# Nanobody design against UPF0248 protein DRO23_05000

The target was UPF0248 protein DRO23_05000 from Thermoprotei, possibly a single domain of it.

Target sequence: MKKSAIRETLNRLLWDPKYKHSREHVIEYKHRENSREVIKKIYIKDIISIGGWYIIVKCGEREKVVPFHRITRIISQEGRVLWAKA

Starting nanobody, numbered sequentially along the chain: QVQLVESGGGLVQAGASLRLSCAASGSFFNAYVPIPGWYRQAPGKQRELVAAIEDDDGDTNYADSVKGRFTISRDRAKNMVYLQMNSLKPEDTAVYYCNFLHRSSSGFTSSWGQGTQVTVSS

This is the structural model for those sequences.
């Protein structure tokens, strides 16, 4: 798995009409909550923009920056792993 | 409005070191700490991330090509961001840009400096 592959994969899932149903796929990422590391989940549809090393996602009424290196998996609604960090 | 000014570039021989500095001025949205980074663009190439300081606990993100040679750091009191570049190679030749990813009234935005040229001769 390659860093450019995650950015290309996210762009395809978000913007390619062929992958319209992919918007309900889930991105798992590592997040620090005070002194703990937890796994957080967002949907592909919650991505506002894709930068060169990060995504910006909508979390409720706020936006959050998630670096690509914290993204661990993209999984389908049924639980199938579509992409995973090596 | 945020203004960024880079300095410290120049012409050096392979194996040398340089330290880039970025001075930030202006006002940031108070509820969010900006994410500083250094990018570079070589002739004929797209601008690429070199190093960034992430917003949780100050973790760093480096391009693979510079890991172990470059170090990003910041001085929050002086609003300064630095890039220490050691063991420079001709492949490091590029214009280096300071960037702050920060929140504005319209969402997240980037502020960019004008860039500083780094040229590494063999």
């Amino acid at each position: 798995m390659k860093k450019s592959a995650i950015r290309e994969t996210l762009n395809r899932l978000l913007w390619d009409p062929k992958y319209k149903h992919s918007r309900e796929h889930v991105i798992e990422y590592k997040h620090r909550e005070n002194s703990r590391e937890v796994i957080k989940k967002i949907y592909i549809k919650d991505i506002i923009s894709i930068g060169g090393w990060y995504i910006i996602v909508k979390c409720g009424e706020r936006e959050k920056v998630v670096p690509f290196h914290r993204i661990t998996r993209i999984i389908s609604q049924e639980g199938r792993v579509l992409w995973a960090k090596a | 409005q945020v203004q960024l000014v880079e300095s410290g570039g120049g012409l050096v021989q392979a194996g040398a070191s340089l330290r880039l500095s970025c001075a930030a001025s202006g006002s940031f949205f108070n509820a969010y700490v900006p994410i500083p980074g250094w990018y570079r663009q070589a002739p004929g190439k797209q601008r690429e991330l070199v190093a960034a300081i992430e917003d949780d606990d100050g973790d760093t993100n480096y391009a693979d090509s510079v890991k172990g040679r470059f170090t990003i750091s910041r001085d929050r009191a002086k609003n300064m961001v630095y890039l220490q570049m050691n063991s420079l190679k001709p492949e490091d030749t590029a214009v280096y840009y300071c960037n702050f990813l920060h929140r504005s009234s319209s969402g997240f935005t980037s502020s960019w400096g004008q860039g500083t040229q780094v040229t590494v001769s063999s």

All structures here were computed, and the outcomes rest on predicted interface scores rather than measured affinities.

## The binder's CDR loops

The first variant, D56E/L101W, was a poorer predicted binder than the starting design, which served as the template. It lengthened an acidic side chain in CDR2 and put a large aromatic ring in CDR3. Neither design had a reliable placement on the target, so contacts could not explain the loss.

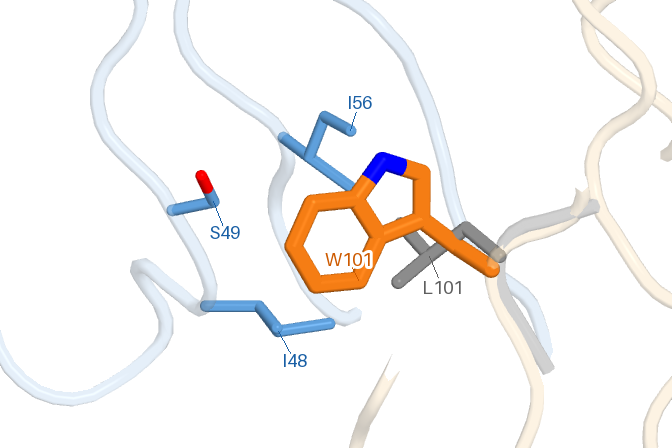
L101W beside target Ile48, Ser49 and Ile56, with the old binder overlaid on the new pose, the old side chain gray, the new one orange and target residues blue. Each close-up shows one of several predicted models, with close polar atoms joined by dashes; the description keeps to bonds found in a majority of the models.

A31H/L101V was also predicted to weaken binding. An imidazole replaced a methyl group in CDR1, and binder position 101 became smaller and branched near the backbone. The binding mode remained uncertain.

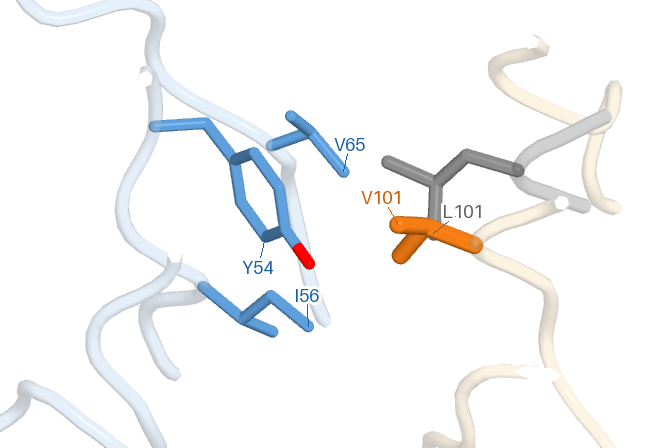
L101V with target Tyr54, Ile56 and Val65.

With L101I/S110R, the score was about level with the template's. Exchanging leucine for its isomer and adding a positive charge, both in CDR3, still gave no dependable pose, and the template stayed.

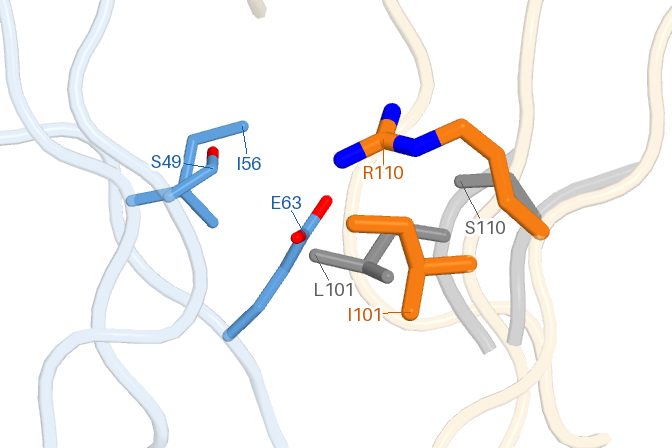
L101I/S110R with target Ser49, Ile56 and Glu63, the old binder overlaid on the new pose.

The predicted effect of E54A/D56I was negative. Both edits traded acidic CDR2 residues for nonpolar ones, but without a settled pose, neither could be tied to a target contact.

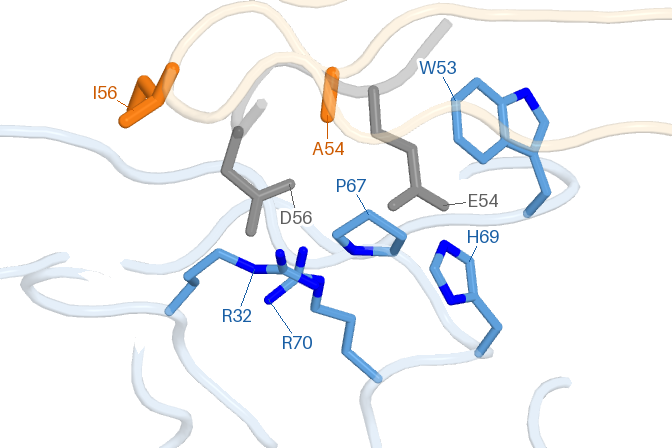
E54A/D56I with target Trp53, Pro67, His69 and Arg70.

L101F/S110R left predicted binding essentially unchanged. This variant did take up a defined pose: binder Phe101 lay against target Ile48 and Ile56, while binder Arg110 grazed target Ser49, Tyr54 and Ile56. An aromatic ring is a reasonable partner for these exposed strand isoleucines, but the contacts brought no advantage and the edits were not kept.

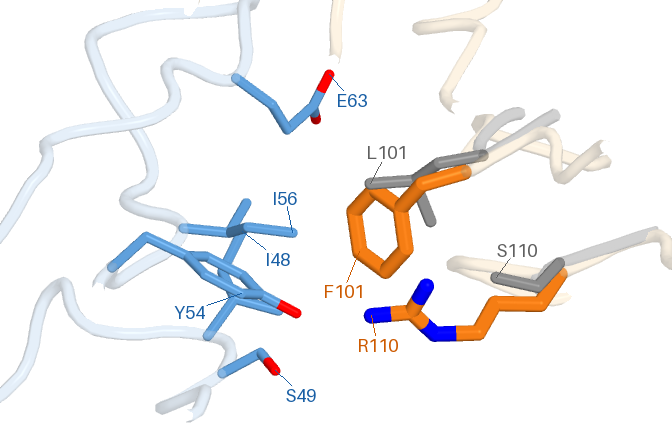
L101F/S110R with target Ile48, Ser49, Tyr54 and Ile56, the old binder overlaid on the new pose.

I35M/E54D was likewise neutral by the score. A flexible methionine in CDR1 and a shorter acid in CDR2 left the placement unresolved, and the starting design remained the template.

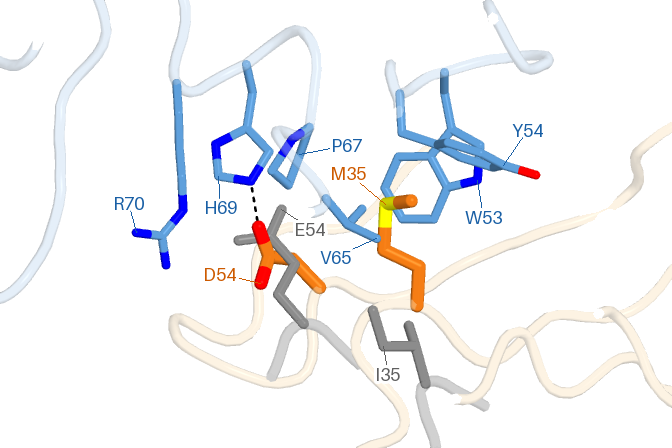
I35M/E54D with target Trp53, Tyr54, Val65 and Arg70.

## CDR1, CDR2 and their target neighbours

P34I/D59E produced a predicted gain and became the template. Where the starting design had no reliable pose, binder Ile34 in CDR1 now packed against target Val65, and binder Glu59 in CDR2 lay along the helix residue Arg70 of the target and formed a salt bridge with it. Isoleucine offers a branched nonpolar surface and frees the backbone from proline's ring, while glutamate reaches farther than aspartate. Either change could have helped settle the complex.

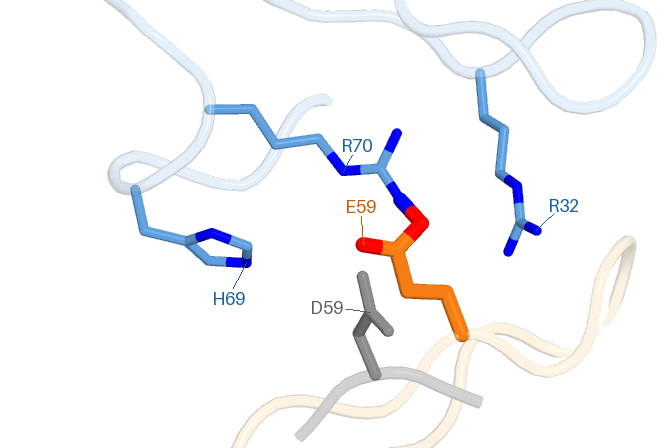
D59E with target Arg32, His69 and Arg70.

I34N/E54R/L101Y/S110I was far inferior by the score. In the template, binder Ile34 met target Val65, binder Glu54 paired with target Arg70, and binder Leu101 rested on target Tyr54; binder Ser110 had no stable partner. The variant lost its defined pose. Placing a polar amide beside valine and a positive charge beside arginine were both plausible costs, though the edits could not be separated.

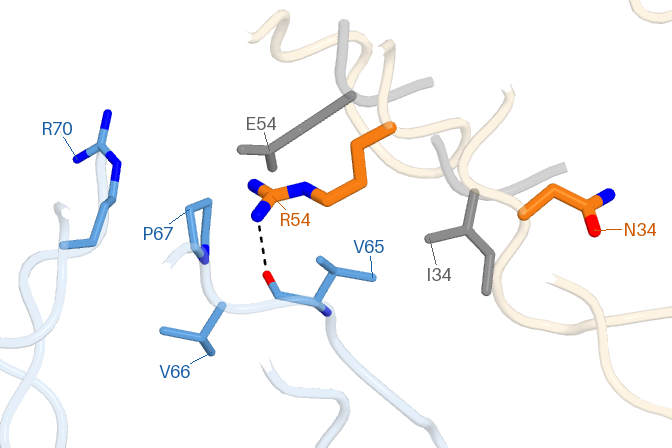
I34N/E54R with target Val65, Val66, Pro67 and Arg70.

E59L/N61S, both in CDR2, was predicted to weaken binding. Binder Glu59 had supplied a salt bridge to target Arg70, and binder Asn61 had packed against target Trp53 and His69, hydrogen-bonding to the histidine. Leucine cannot pair with a charge, and serine may be too short to replace the amide. No reliable pose remained.

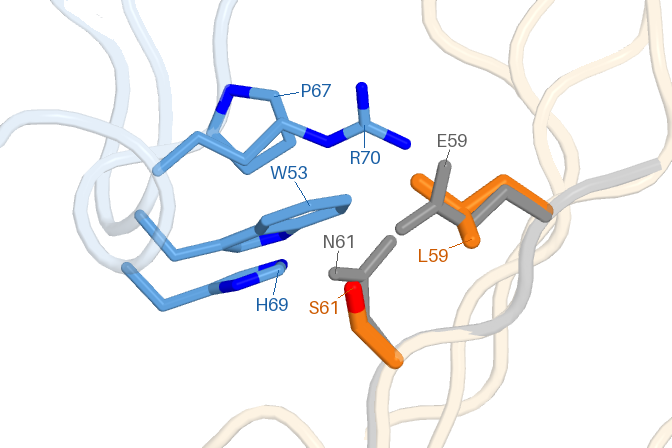
E59L/N61S with target Trp53, Pro67, His69 and Arg70, the variant overlaid on the earlier design's pose.

I35F/S110E gave a predicted loss. Binder Ile35 had nestled among target Trp53, Tyr54 and Val65, whereas binder Ser110 made no lasting contact. The variant's placement was uncertain. A rigid phenyl ring may have been too bulky for that site, although the added acid could also have contributed.

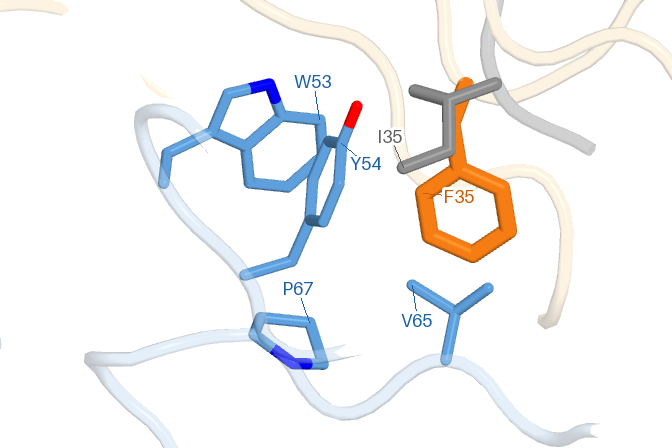
I35F with target Trp53, Tyr54, Val65 and Pro67.

I34E/S110Y was a much poorer predicted binder. A carboxylate replaced the binder isoleucine that had touched target Val65, a large ring replaced the unengaged binder Ser110, and the pose became unreliable. Both variants that made binder position 34 polar had fared very badly, suggesting a preference for a nonpolar side chain, though both also altered position 110.

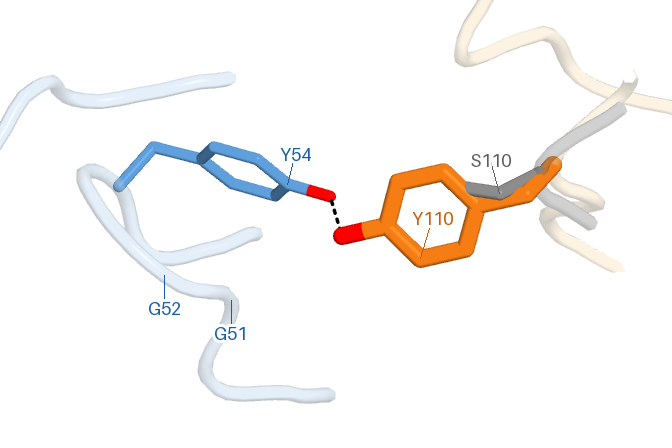
S110Y with target Gly51, Gly52 and Tyr54.

## The target strands around Ile56 and Arg62

N30G/D56L was superior by the score and was carried forward. Binder position 30 in CDR1 had no stable target contact before or after. In CDR2, binder Asp56 had been unengaged too, but Leu56 packed against target Arg62, presumably using the nonpolar stretch of the arginine side chain.

Nearby contacts rearranged. Binder Tyr32 and Arg103 came to rest against target Glu63, with the tyrosine hydrogen-bonding to it, while binder Phe108 left that residue and binder Glu59 lost its hold on target Arg70. The gain could have come from the new packing, from glycine's backbone freedom, or from both.

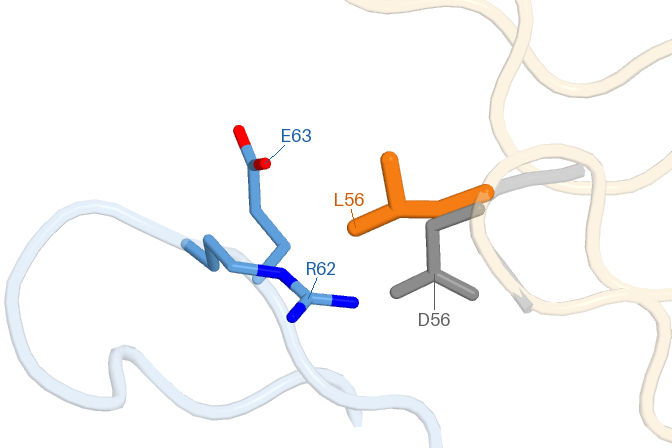
D56L with target Arg62 and Glu63, the old binder overlaid on the new pose.

For E59T/F108Q, the predicted effect was strongly negative. Binder Glu59 had no steady partner in this template, but binder Phe108 in CDR3 covered target Ile48, Ser49 and Ile56. The variant had no dependable pose. Putting a polar amide on this largely nonpolar patch was a likely cost, although losing the acid may also have mattered.

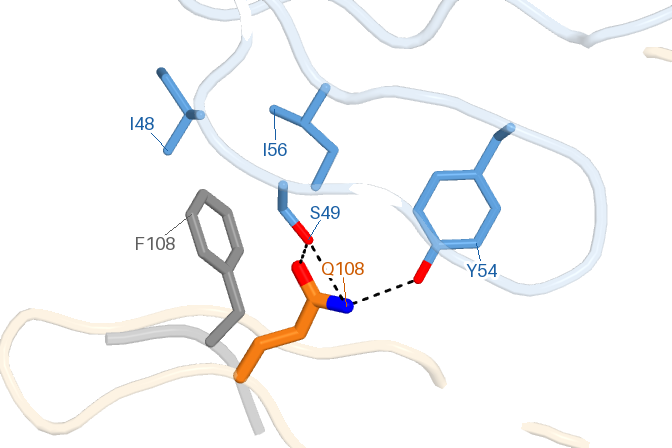
F108Q with target Ile48, Ser49, Tyr54 and Ile56.

L56D/F108I was inferior by the score. Restoring aspartate at binder position 56 removed the packing against target Arg62, and the pose shifted. Binder Ile108 still touched target Ile56 but now faced Glu63, Lys64 and Val65 instead of Ile48 and Ser49. Binder Tyr32 parted from target Glu63, and binder Ile35 from target Tyr54. Binder Glu54, Asp57 and Glu59 all gained salt bridges to target Arg70, which apparently did not compensate for the lost contacts.

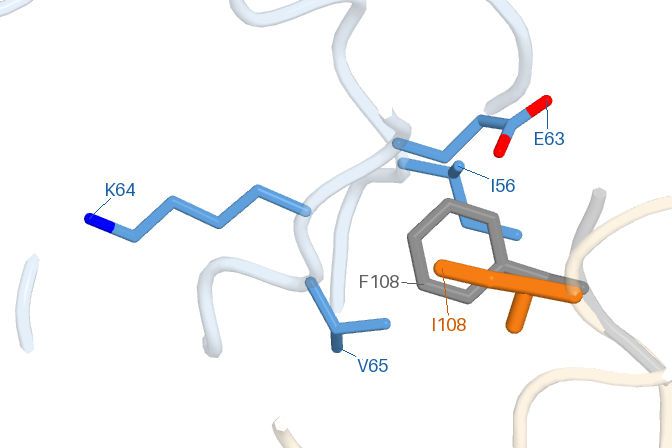
F108I with target Ile56, Glu63, Lys64 and Val65, the old binder overlaid on the new pose.

D57R/F108R also brought a predicted loss. In CDR2, where binder Asp57 had been unengaged, Arg57 hydrogen-bonded to the backbone of the target's Arg32. Binder Arg108 kept contact with target Ile56 and formed a salt bridge with target Glu63, but gave up the phenylalanine's cover of target Ile48 and Ser49.

Binder Glu59 regained its bridge to target Arg70, while binder Tyr32 lost its hydrogen bond to target Glu63 and the framework residue Tyr39 lost its packing on target Trp53. Again, new polar interactions seemed a poor exchange for the contacts given up.

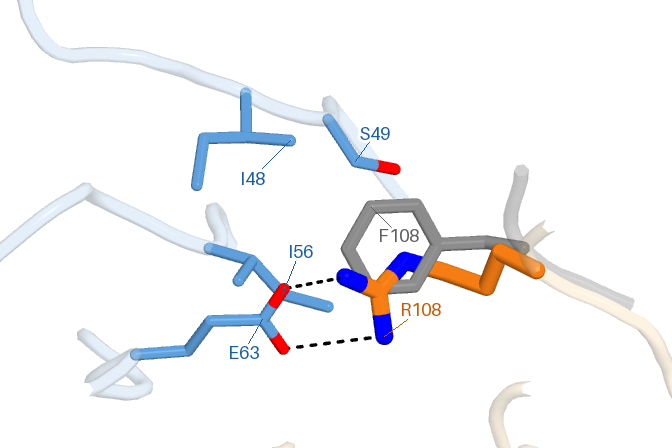
F108R with target Ile48, Ser49, Ile56 and Glu63.

## CDR1 and target Glu63

Y32R/E54A was predicted to strengthen binding and became the template. Binder Tyr32 had packed against target Glu63 and hydrogen-bonded to it; binder Arg32 formed a salt bridge instead, a natural match for an exposed carboxylate. Binder Ala54 kept the contact with target Val65 that Glu54 had made, without holding a charge beside a nonpolar residue. Binder Ile34 also gained packing against target Glu63. Both edits made chemical sense, and their contributions could not be separated.

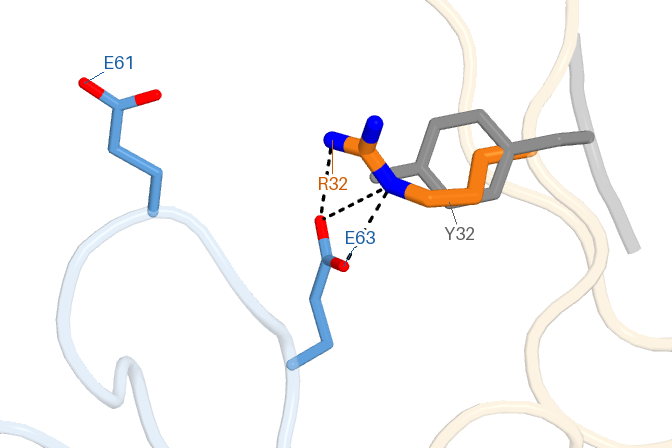
Y32R with target Glu61 and Glu63.

R32K/L101N caused a large predicted loss. Binder Lys32 preserved the salt bridge to target Glu63 and also packed against it, but binder Asn101 only brushed target Tyr54, on which Leu101 had rested.

The pose moved. Binder Val33 met target Ile56, binder Glu59 met target Pro67, and the backbone of binder Thr60 hydrogen-bonded to target His69. Meanwhile, binder Ile34 left target Glu63, binder Leu56 left target Arg62, and binder Tyr39 lost its hydrogen bond to target Trp53. Since the charge pair survived, the polar residue at binder position 101 was a plausible cause, though lysine's different geometry could not be excluded.

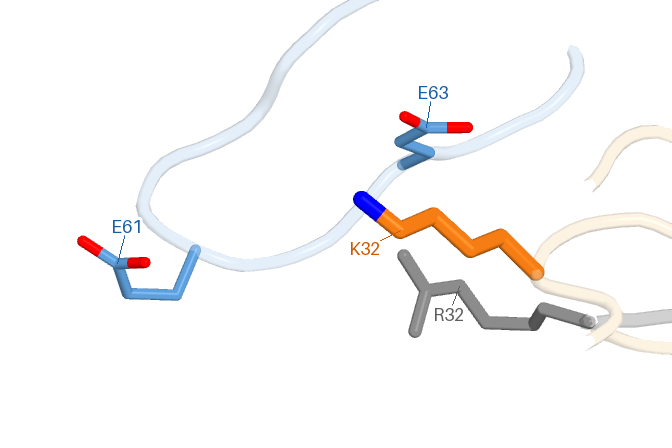
R32K with target Glu61 and Glu63.

## The target surface from Ile48 to Val65

I35L/L101V/S104H/F108I was a better predicted binder, and all its edits were carried forward. Binder Leu35 kept the isoleucine's contacts with target Trp53, Tyr54 and Val65, and binder Ile108 kept the phenylalanine's contacts with target Ile48, Ser49 and Ile56. Binder Val101 touched target Tyr54 and Ile56 only lightly, where leucine had packed on the tyrosine. Binder position 104 in CDR3 remained unengaged, and binder Ile34 gained contact with target Ile56.

The reshaped nonpolar side chains may have let the surfaces fit more closely, but the contacts singled out no edit. L101V and F108I had each appeared in an inferior variant earlier, so their value probably depended on the accompanying residues.

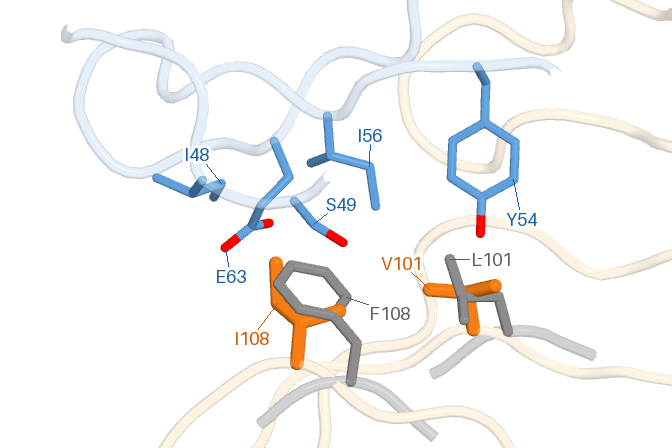
L101V/F108I with target Ile48, Ser49, Tyr54 and Ile56.

L35V/E59T was predicted to weaken binding. The shorter binder Val35 still reached target Trp53 and Val65 but lost Tyr54. Binder Glu59 had been bridging to target Arg70 in this template, whereas Thr59 found no stable partner. The binder's Arg32 also came close to the like-charged target Arg62. Reduced packing, the lost charge pair and repulsion could each have contributed.

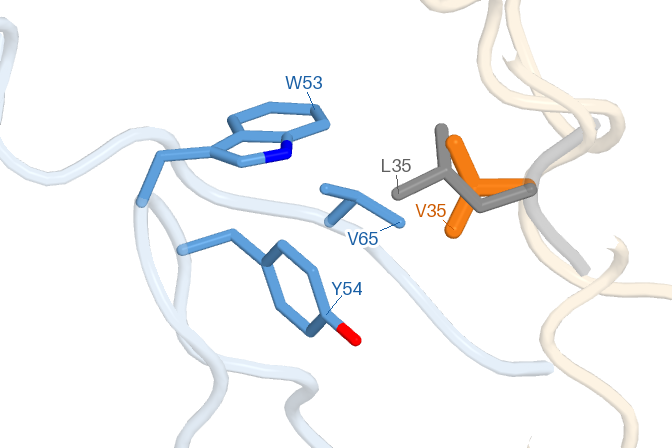
L35V with target Trp53, Tyr54 and Val65.

## The interface as a whole

The best design was the template formed by I35L/L101V/S104H/F108I, which also carried P34I/D59E, N30G/D56L and Y32R/E54A. It was far superior to the starting design by the score, and its interface was predicted with moderate confidence.

Final nanobody sequence: QVQLVESGGGLVQAGASLRLSCAASGSFFGARVILPGWYRQAPGKQRELVAAIADLDGETNYADSVKGRFTISRDRAKNMVYLQMNSLKPEDTAVYYCNFVHRHSSGITSSWGQGTQVTVSS

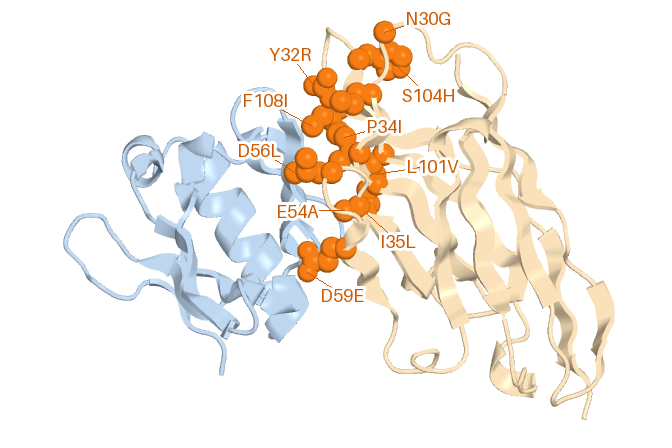
The whole final complex, with the target pale blue, the binder pale orange and side chains that differ from the start shown as orange spheres.

The predictions favored a nonpolar centre built from binder Ile34 against target Ile56 and Glu63, binder Leu35 against target Trp53, Tyr54 and Val65, and binder Ile108 against target Ile48, Ser49 and Ile56. Position 35 appeared to suit a medium-sized aliphatic side chain, while position 108 accepted isoleucine or phenylalanine. Binder Ala54 added a small contact with target Val65. Target Trp53 was further held by binder Leu49, Ala52 and Asn61 and by a hydrogen bond from Tyr39.

Around this centre, the predictions favored complementary charges: binder Arg32 and Arg103 with target Glu63, binder Asp57 with target Lys64, and binder Glu59 with target Arg70. Binder Asn61 supplied a hydrogen bond to target His69, and binder Leu56 packed along target Arg62 and Lys64.

Since edits always came in combination, preferences at single positions remain inferences. The predictions argued against polar or charged side chains at binder positions 34 and 108, asparagine at 101, phenylalanine or valine at 35, an acid at 56, and removal of the acid at 59. Above all, they favored designs that added salt bridges while keeping the nonpolar packing intact.